# Editing a helical minibinder against a Bacillaceae glutaredoxin-domain protein

The starting design is an 89-residue minibinder that lays its helices 2 and 4 against a glutaredoxin domain-containing protein from Bacillaceae.

Target sequence: MSKKDVLIYISSNCQRNNRLLDQLDEWDINYEKKNVTENPEYMKELQGKGIFGTPVTFIDGEPILGMQKSKLKHALGIGKQSFGKN

Starting binder sequence: MRELVEELIRAVERGASDDELTRIMFRIGDAAMDILDRPPDSITLEEARAHAELFRELEEKAKAAGREIDFFFGRLVRSEYEDLVRKLQ

A model of the two together, with the target as the first chain:
Amino acid sequence: MSKKDVLIYISSNCQRNNRLLDQLDEWDINYEKKNVTENPEYMKELQGKGIFGTPVTFIDGEPILGMQKSKLKHALGIGKQSFGKN
Amino acid sequence: MRELVEELIRAVERGASDDELTRIMFRIGDAAMDILDRPPDSITLEEARAHAELFRELEEKAKAAGREIDFFFGRLVRSEYEDLVRKLQ
Repeated sequence: MSKKDVLIYISSNCQRNNRLLDQLDEWDINYEKKNVTENPEYMKELQGKGIFGTPVTFIDGEPILGMQKSKLKHALGIGKQSFGKN
Repeated sequence: MRELVEELIRAVERGASDDELTRIMFRIGDAAMDILDRPPDSITLEEARAHAELFRELEEKAKAAGREIDFFFGRLVRSEYEDLVRKLQ
């Protein structure tokens, strides 16, 4: 399994966050999580990166907005790929 | 989405505070992520193209106003819609 540097910015009480984290757990992905609602310093970090929304997943420093499953799979090296039938 | 992007453009043009611009940008980001999280077959090709063009307009206005940080976020969102257009073609 490829070792990727996975960092996720999330916010509290957002159902998109829960679905994203559940999916990454299902894929057995190790990730670091930063909650911007609970920690204002993480909000400053995210804005300093020029990102104005959550969740956002950084994989080896490259941002993926929201829950884009096909992009996440590709960047994480999971399976052969999504067939785009979704 | 158009209304939010137009609100941001007007706020940039009138020199709104960084706090106001930031609040509008997060509303746009939330709406954009709602669209991007939907299955591709729930979004039409024309809808995806319209959103890509809308964010292209935002990029142009932000660049003209010297707001490069706002330009990066707009480019990122536009790129996501352009990817969606390619997938739907």

Every structure and binding effect described here is computed, not measured.

On binder helix 2, Thr22, Met25 and Phe26 gather around the target's loop residue Phe52, Met33 reaches across to target Leu65, and Asp30, Asp34 and Asp37 form salt bridges with target Arg16. On helix 4, Ile69, Phe72 and Phe73 cover target Gly50, while Glu80 and Asp83 pair with target Lys71.

## Round 1: D37L

D37L, on helix 2, scores below the starting design. The aspartate pairs with target Arg16 and hydrogen-bonds to the backbone of target Met67. Leucine can do neither, which may be why no reliable pose emerges.

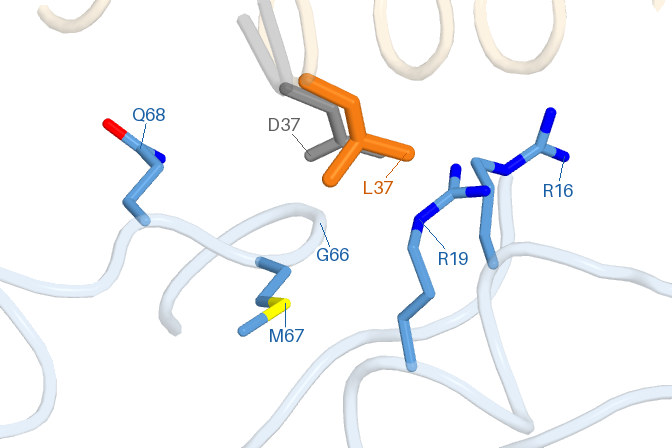
D37L near target Arg16 and Met67, with the old side chain gray, the new one orange and target residues blue. The close-ups each come from a single predicted structure, whose polar contacts are dashed; the text follows the consensus of the predictions, so the two can differ.

## Round 2: M33Y, F73S and L76P

The calculation disfavors M33Y, F73S and L76P together, and the binder's placement becomes uncertain. Tyrosine replaces a flexible methionine lying against target Gly53, Thr54 and Leu65, serine removes the ring covering target Gly50 to Phe52, and proline may distort helix 4. Any of these could be responsible.

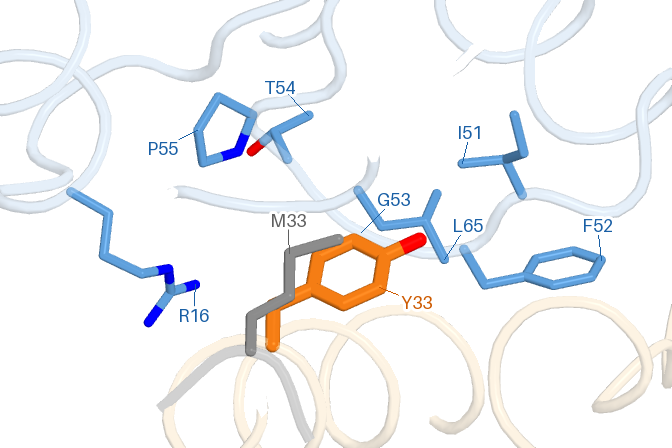
M33Y with target Arg16, Gly53, Thr54 and Leu65.

## Round 3: L76A

L76A, on helix 4, leaves the score essentially unchanged. The leucine rests on target Leu65, whereas alanine only grazes target Gly50, so that contact seems dispensable here. The starting design remains the current lead.

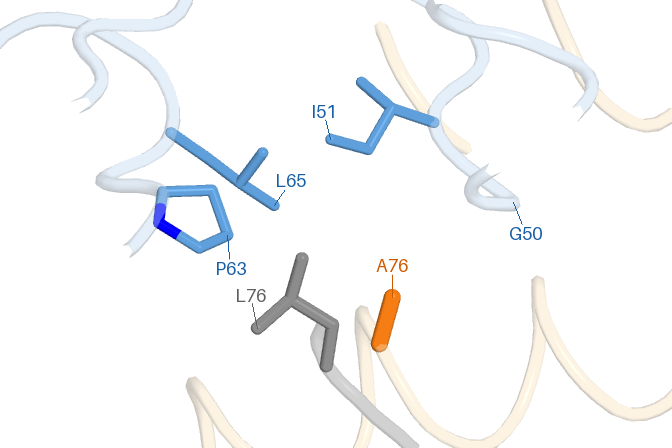
L76A beside target Gly50 and Leu65.

## Round 4: F73R

The predicted effect of F73R is negative, with no dependable pose. Binder Phe73 lies against target Gly50, Ile51 and Phe52, a largely nonpolar patch that probably suits a flat ring better than a charged side chain.

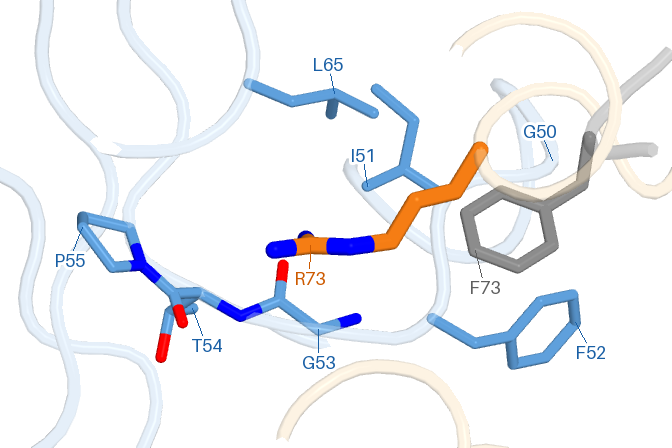
F73R against target Gly50, Ile51 and Phe52.

## Round 5: D37G, I69T and F73H

Combining D37G, I69T and F73H is expected to hurt, and the pose is again unresolved. Glycine gives up the salt bridge to target Arg16, while threonine and histidine make helix 4 more polar over target Gly50. Their separate costs are unknown.

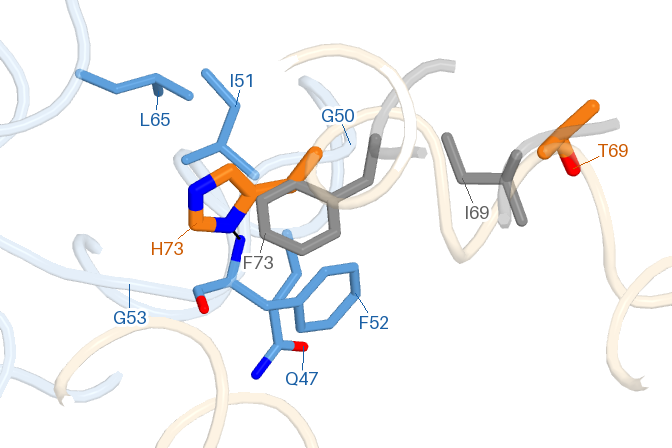
F73H and I69T near target Gly50, Ile51 and Phe52.

## Round 6: F72L

F72L scores above the starting design and becomes the current lead. This helix 4 position trades contact with target Gly50 for contact with target Lys49. The smaller leucine may fit more comfortably along the lysine's hydrocarbon stem.

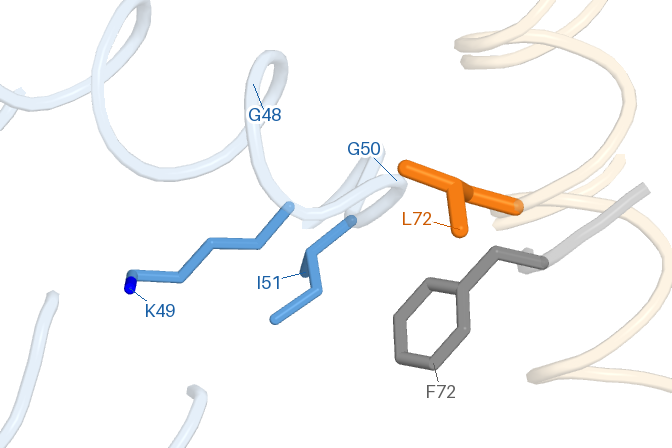
F72L beside target Lys49 and Gly50.

## Round 7: F26M, G29F and R78Y

F26M, G29F and R78Y come out level with the current lead and are not kept. On helix 2, the new Phe29 reaches target Ile51, Phe52, Gly53 and Leu65, but Met26 retains only target Phe52, and binder Met33 loses target Gly53 and Thr54. Gains and losses may cancel. Position 78, on helix 4, makes no lasting contact.

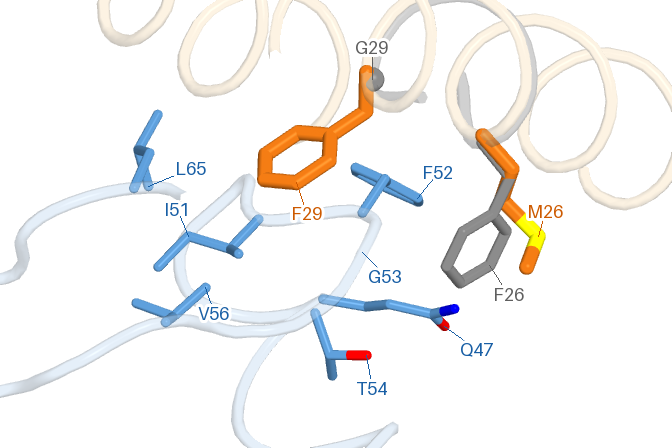
G29F and F26M around target Ile51, Phe52 and Gly53.

## Round 8: D30E and E80H

With D30E and E80H, the design is far inferior by the score. Binder Glu30 lacks the aspartate's salt bridge to target Arg16. On helix 4, His80 merely brushes target Gln68, where glutamate hydrogen-bonds to it, pairs with target Lys71 and leans on target Leu65. Charge pairing thus suffers on both helices.

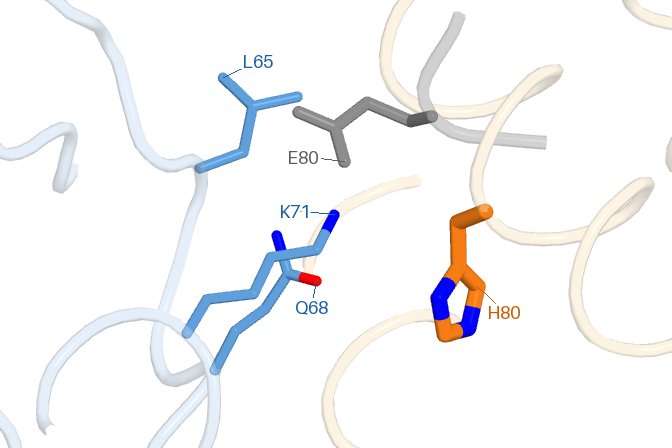
E80H with target Leu65, Gln68 and Lys71.

## Round 9: T22S

T22S makes no appreciable difference to the prediction and is dropped. Without threonine's methyl group, this helix 2 residue only skims target Phe52 and Gln47, suggesting that its packing contributes little.

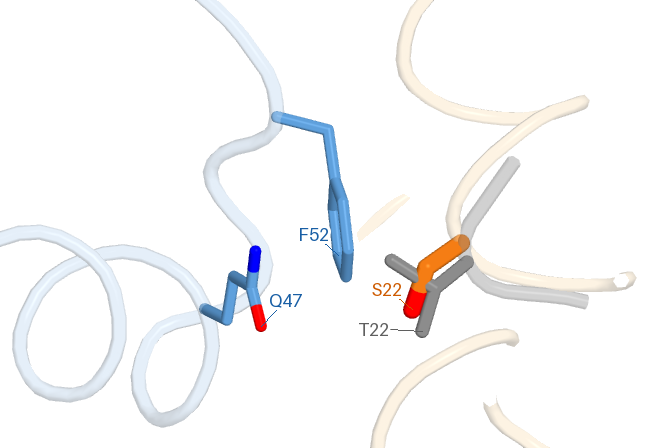
T22S near target Gln47 and Phe52.

## Round 10: T22S, I69Q and L76W

T22S, I69Q and L76W are strongly disfavored by the calculation, which finds no convincing pose. Since T22S alone is neutral, suspicion falls on helix 4. In the current lead, Ile69 touches target Gly48 and Phe52, and Leu76 touches target Ile51 and Leu65. Glutamine may be too polar, or tryptophan too bulky.

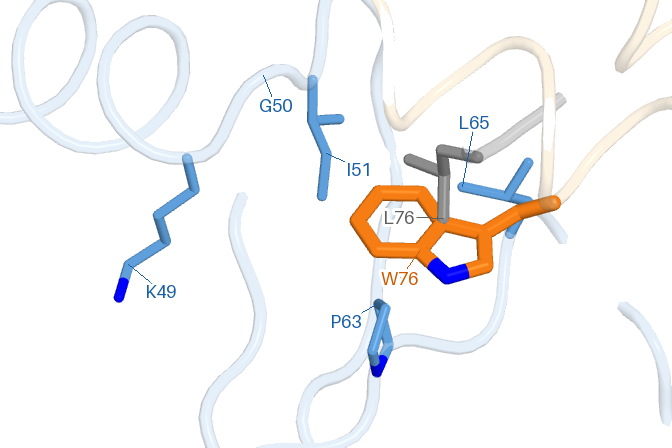
L76W near target Ile51 and Leu65.

## Round 11: T22W, F26T and E80Y

The trio T22W, F26T and E80Y scores below the current lead. Binder Trp22 adds contact with target Gln47, but Thr26 gives up most of the ring's packing, including target Met43 and Gly53. Tyr80 rests on target Gln68 without the hydrogen bond or the Lys71 salt bridge, and binder Asp30 loses target Arg16. These losses plausibly outweigh the added packing.

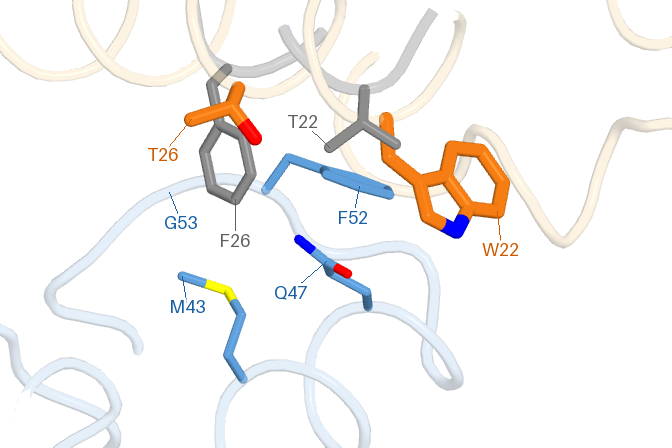
F26T and T22W with target Met43, Gln47 and Phe52.

## Round 12: D30E

On its own, D30E has a neutral predicted effect and is not adopted. The longer acid still pairs with target Arg16. This suggests that round 8's large drop comes from E80H or from the combination.

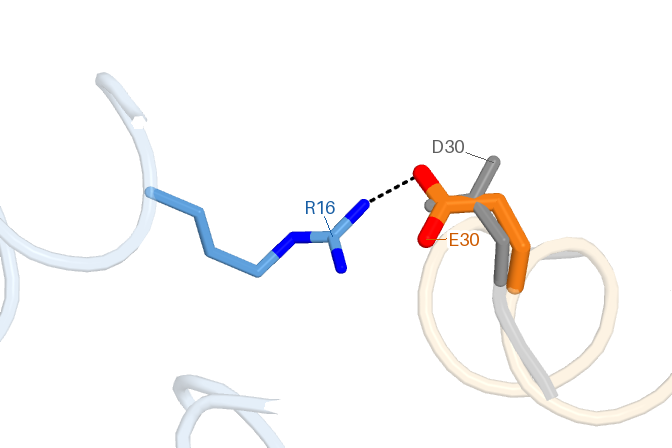
D30E beside target Arg16.

## Round 13: G29M and D70T

G29M with D70T is expected to help, and both enter the current lead. Glycine hardly reaches target Phe52, whereas methionine fills the space against target Ile51, Phe52 and Gly53. Position 70, on helix 4, stays out of steady contact. The methionine is the likelier contributor, though neither edit is tested alone.

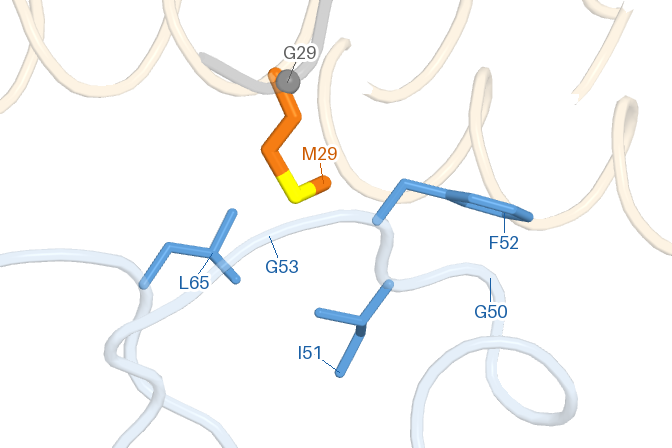
G29M against target Ile51, Phe52 and Gly53.

## Round 14: M29N and F73Y

The predicted effect of M29N and F73Y is strongly negative. Binder Asn29 hydrogen-bonds to the backbone of target Phe52 but loses Ile51 and Gly53, and binder Met33 lets go of target Arg16, Gly53 and Thr54. Tyr73 keeps the same partners while adding a hydroxyl. The new hydrogen bond apparently cannot offset the lost packing or added polarity.

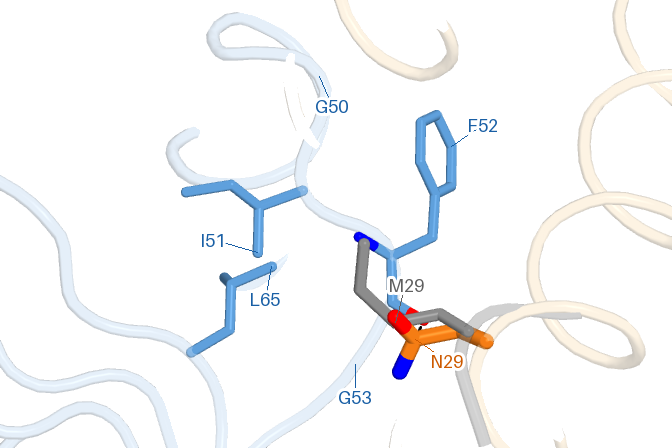
M29N with target Ile51, Phe52 and Gly53.

## Round 15: D41E

D41E scores about the same as the current lead, which stands. Neither acid engages the target from this binder loop.

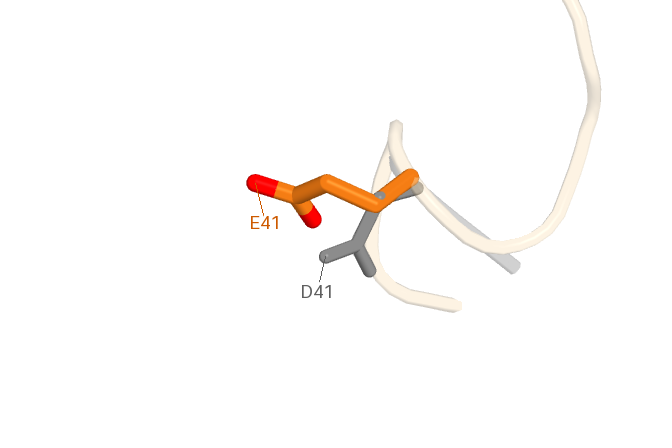
D41E, with no target residue close enough to be drawn.

## Round 16: H51Y, V77L and Y81F

H51Y, V77L and Y81F are superior by the score and join the current lead. Binder positions 51 (helix 3) and 81 (helix 4) have no steady target partner, and Leu77 only grazes target Leu65. Binder Ile69 gains target Gln47, while Met29 loses target Gly53. The contacts do not explain the gain, though tighter packing within the binder is possible.

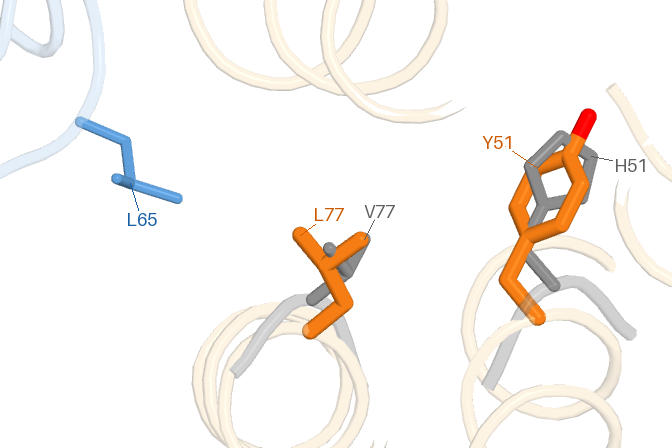
V77L and H51Y, with target Leu65.

## Round 17: T22L and F73W

T22L with F73W falls far below the current lead in the calculation. Both residues keep their partners, but binder Met29 loses target Ile51, and binder Ile69 loses target Gln47 and Gly48. The larger tryptophan may displace its neighbors, although T22L could share the blame.

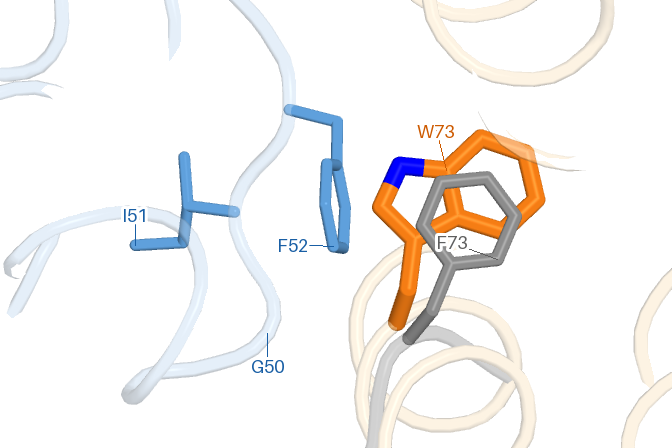
F73W against target Gly50, Ile51 and Phe52.

## The final design

The best design comes from round 16 and carries G29M, H51Y, D70T, F72L, V77L and Y81F. It scores far above the start, with a confidently predicted interface.

Final binder sequence: MRELVEELIRAVERGASDDELTRIMFRIMDAAMDILDRPPDSITLEEARAYAELFRELEEKAKAAGREITFLFGRLLRSEFEDLVRKLQ

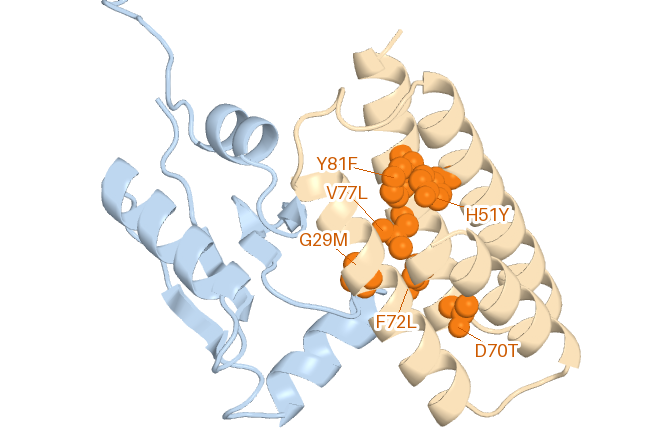
The final complex, with the target pale blue, the binder pale orange and side chains that differ from the start as orange spheres.

## What this target wants from a binder

The predictions favor nonpolar cover for the target's Lys49 to Gly53 stretch, supplied here by binder Met25, Phe26, Met29, Met33, Ile69, Leu72 and Phe73. Leucine is preferred to phenylalanine at 72. Every design replacing Phe73 scores lower, though only arginine is tested alone.

They also favor acids facing target Arg16 and Lys71, especially binder Asp37 and probably Glu80, each of which combines a salt bridge with a hydrogen bond. Binder position 30 accepts either acid, and positions 22 and 76 tolerate smaller residues.

The changes to avoid, by these calculations, are removing the acids at 37 and 80, putting polar groups into the nonpolar patch and, less certainly, crowding helix 4's binding face with tryptophan.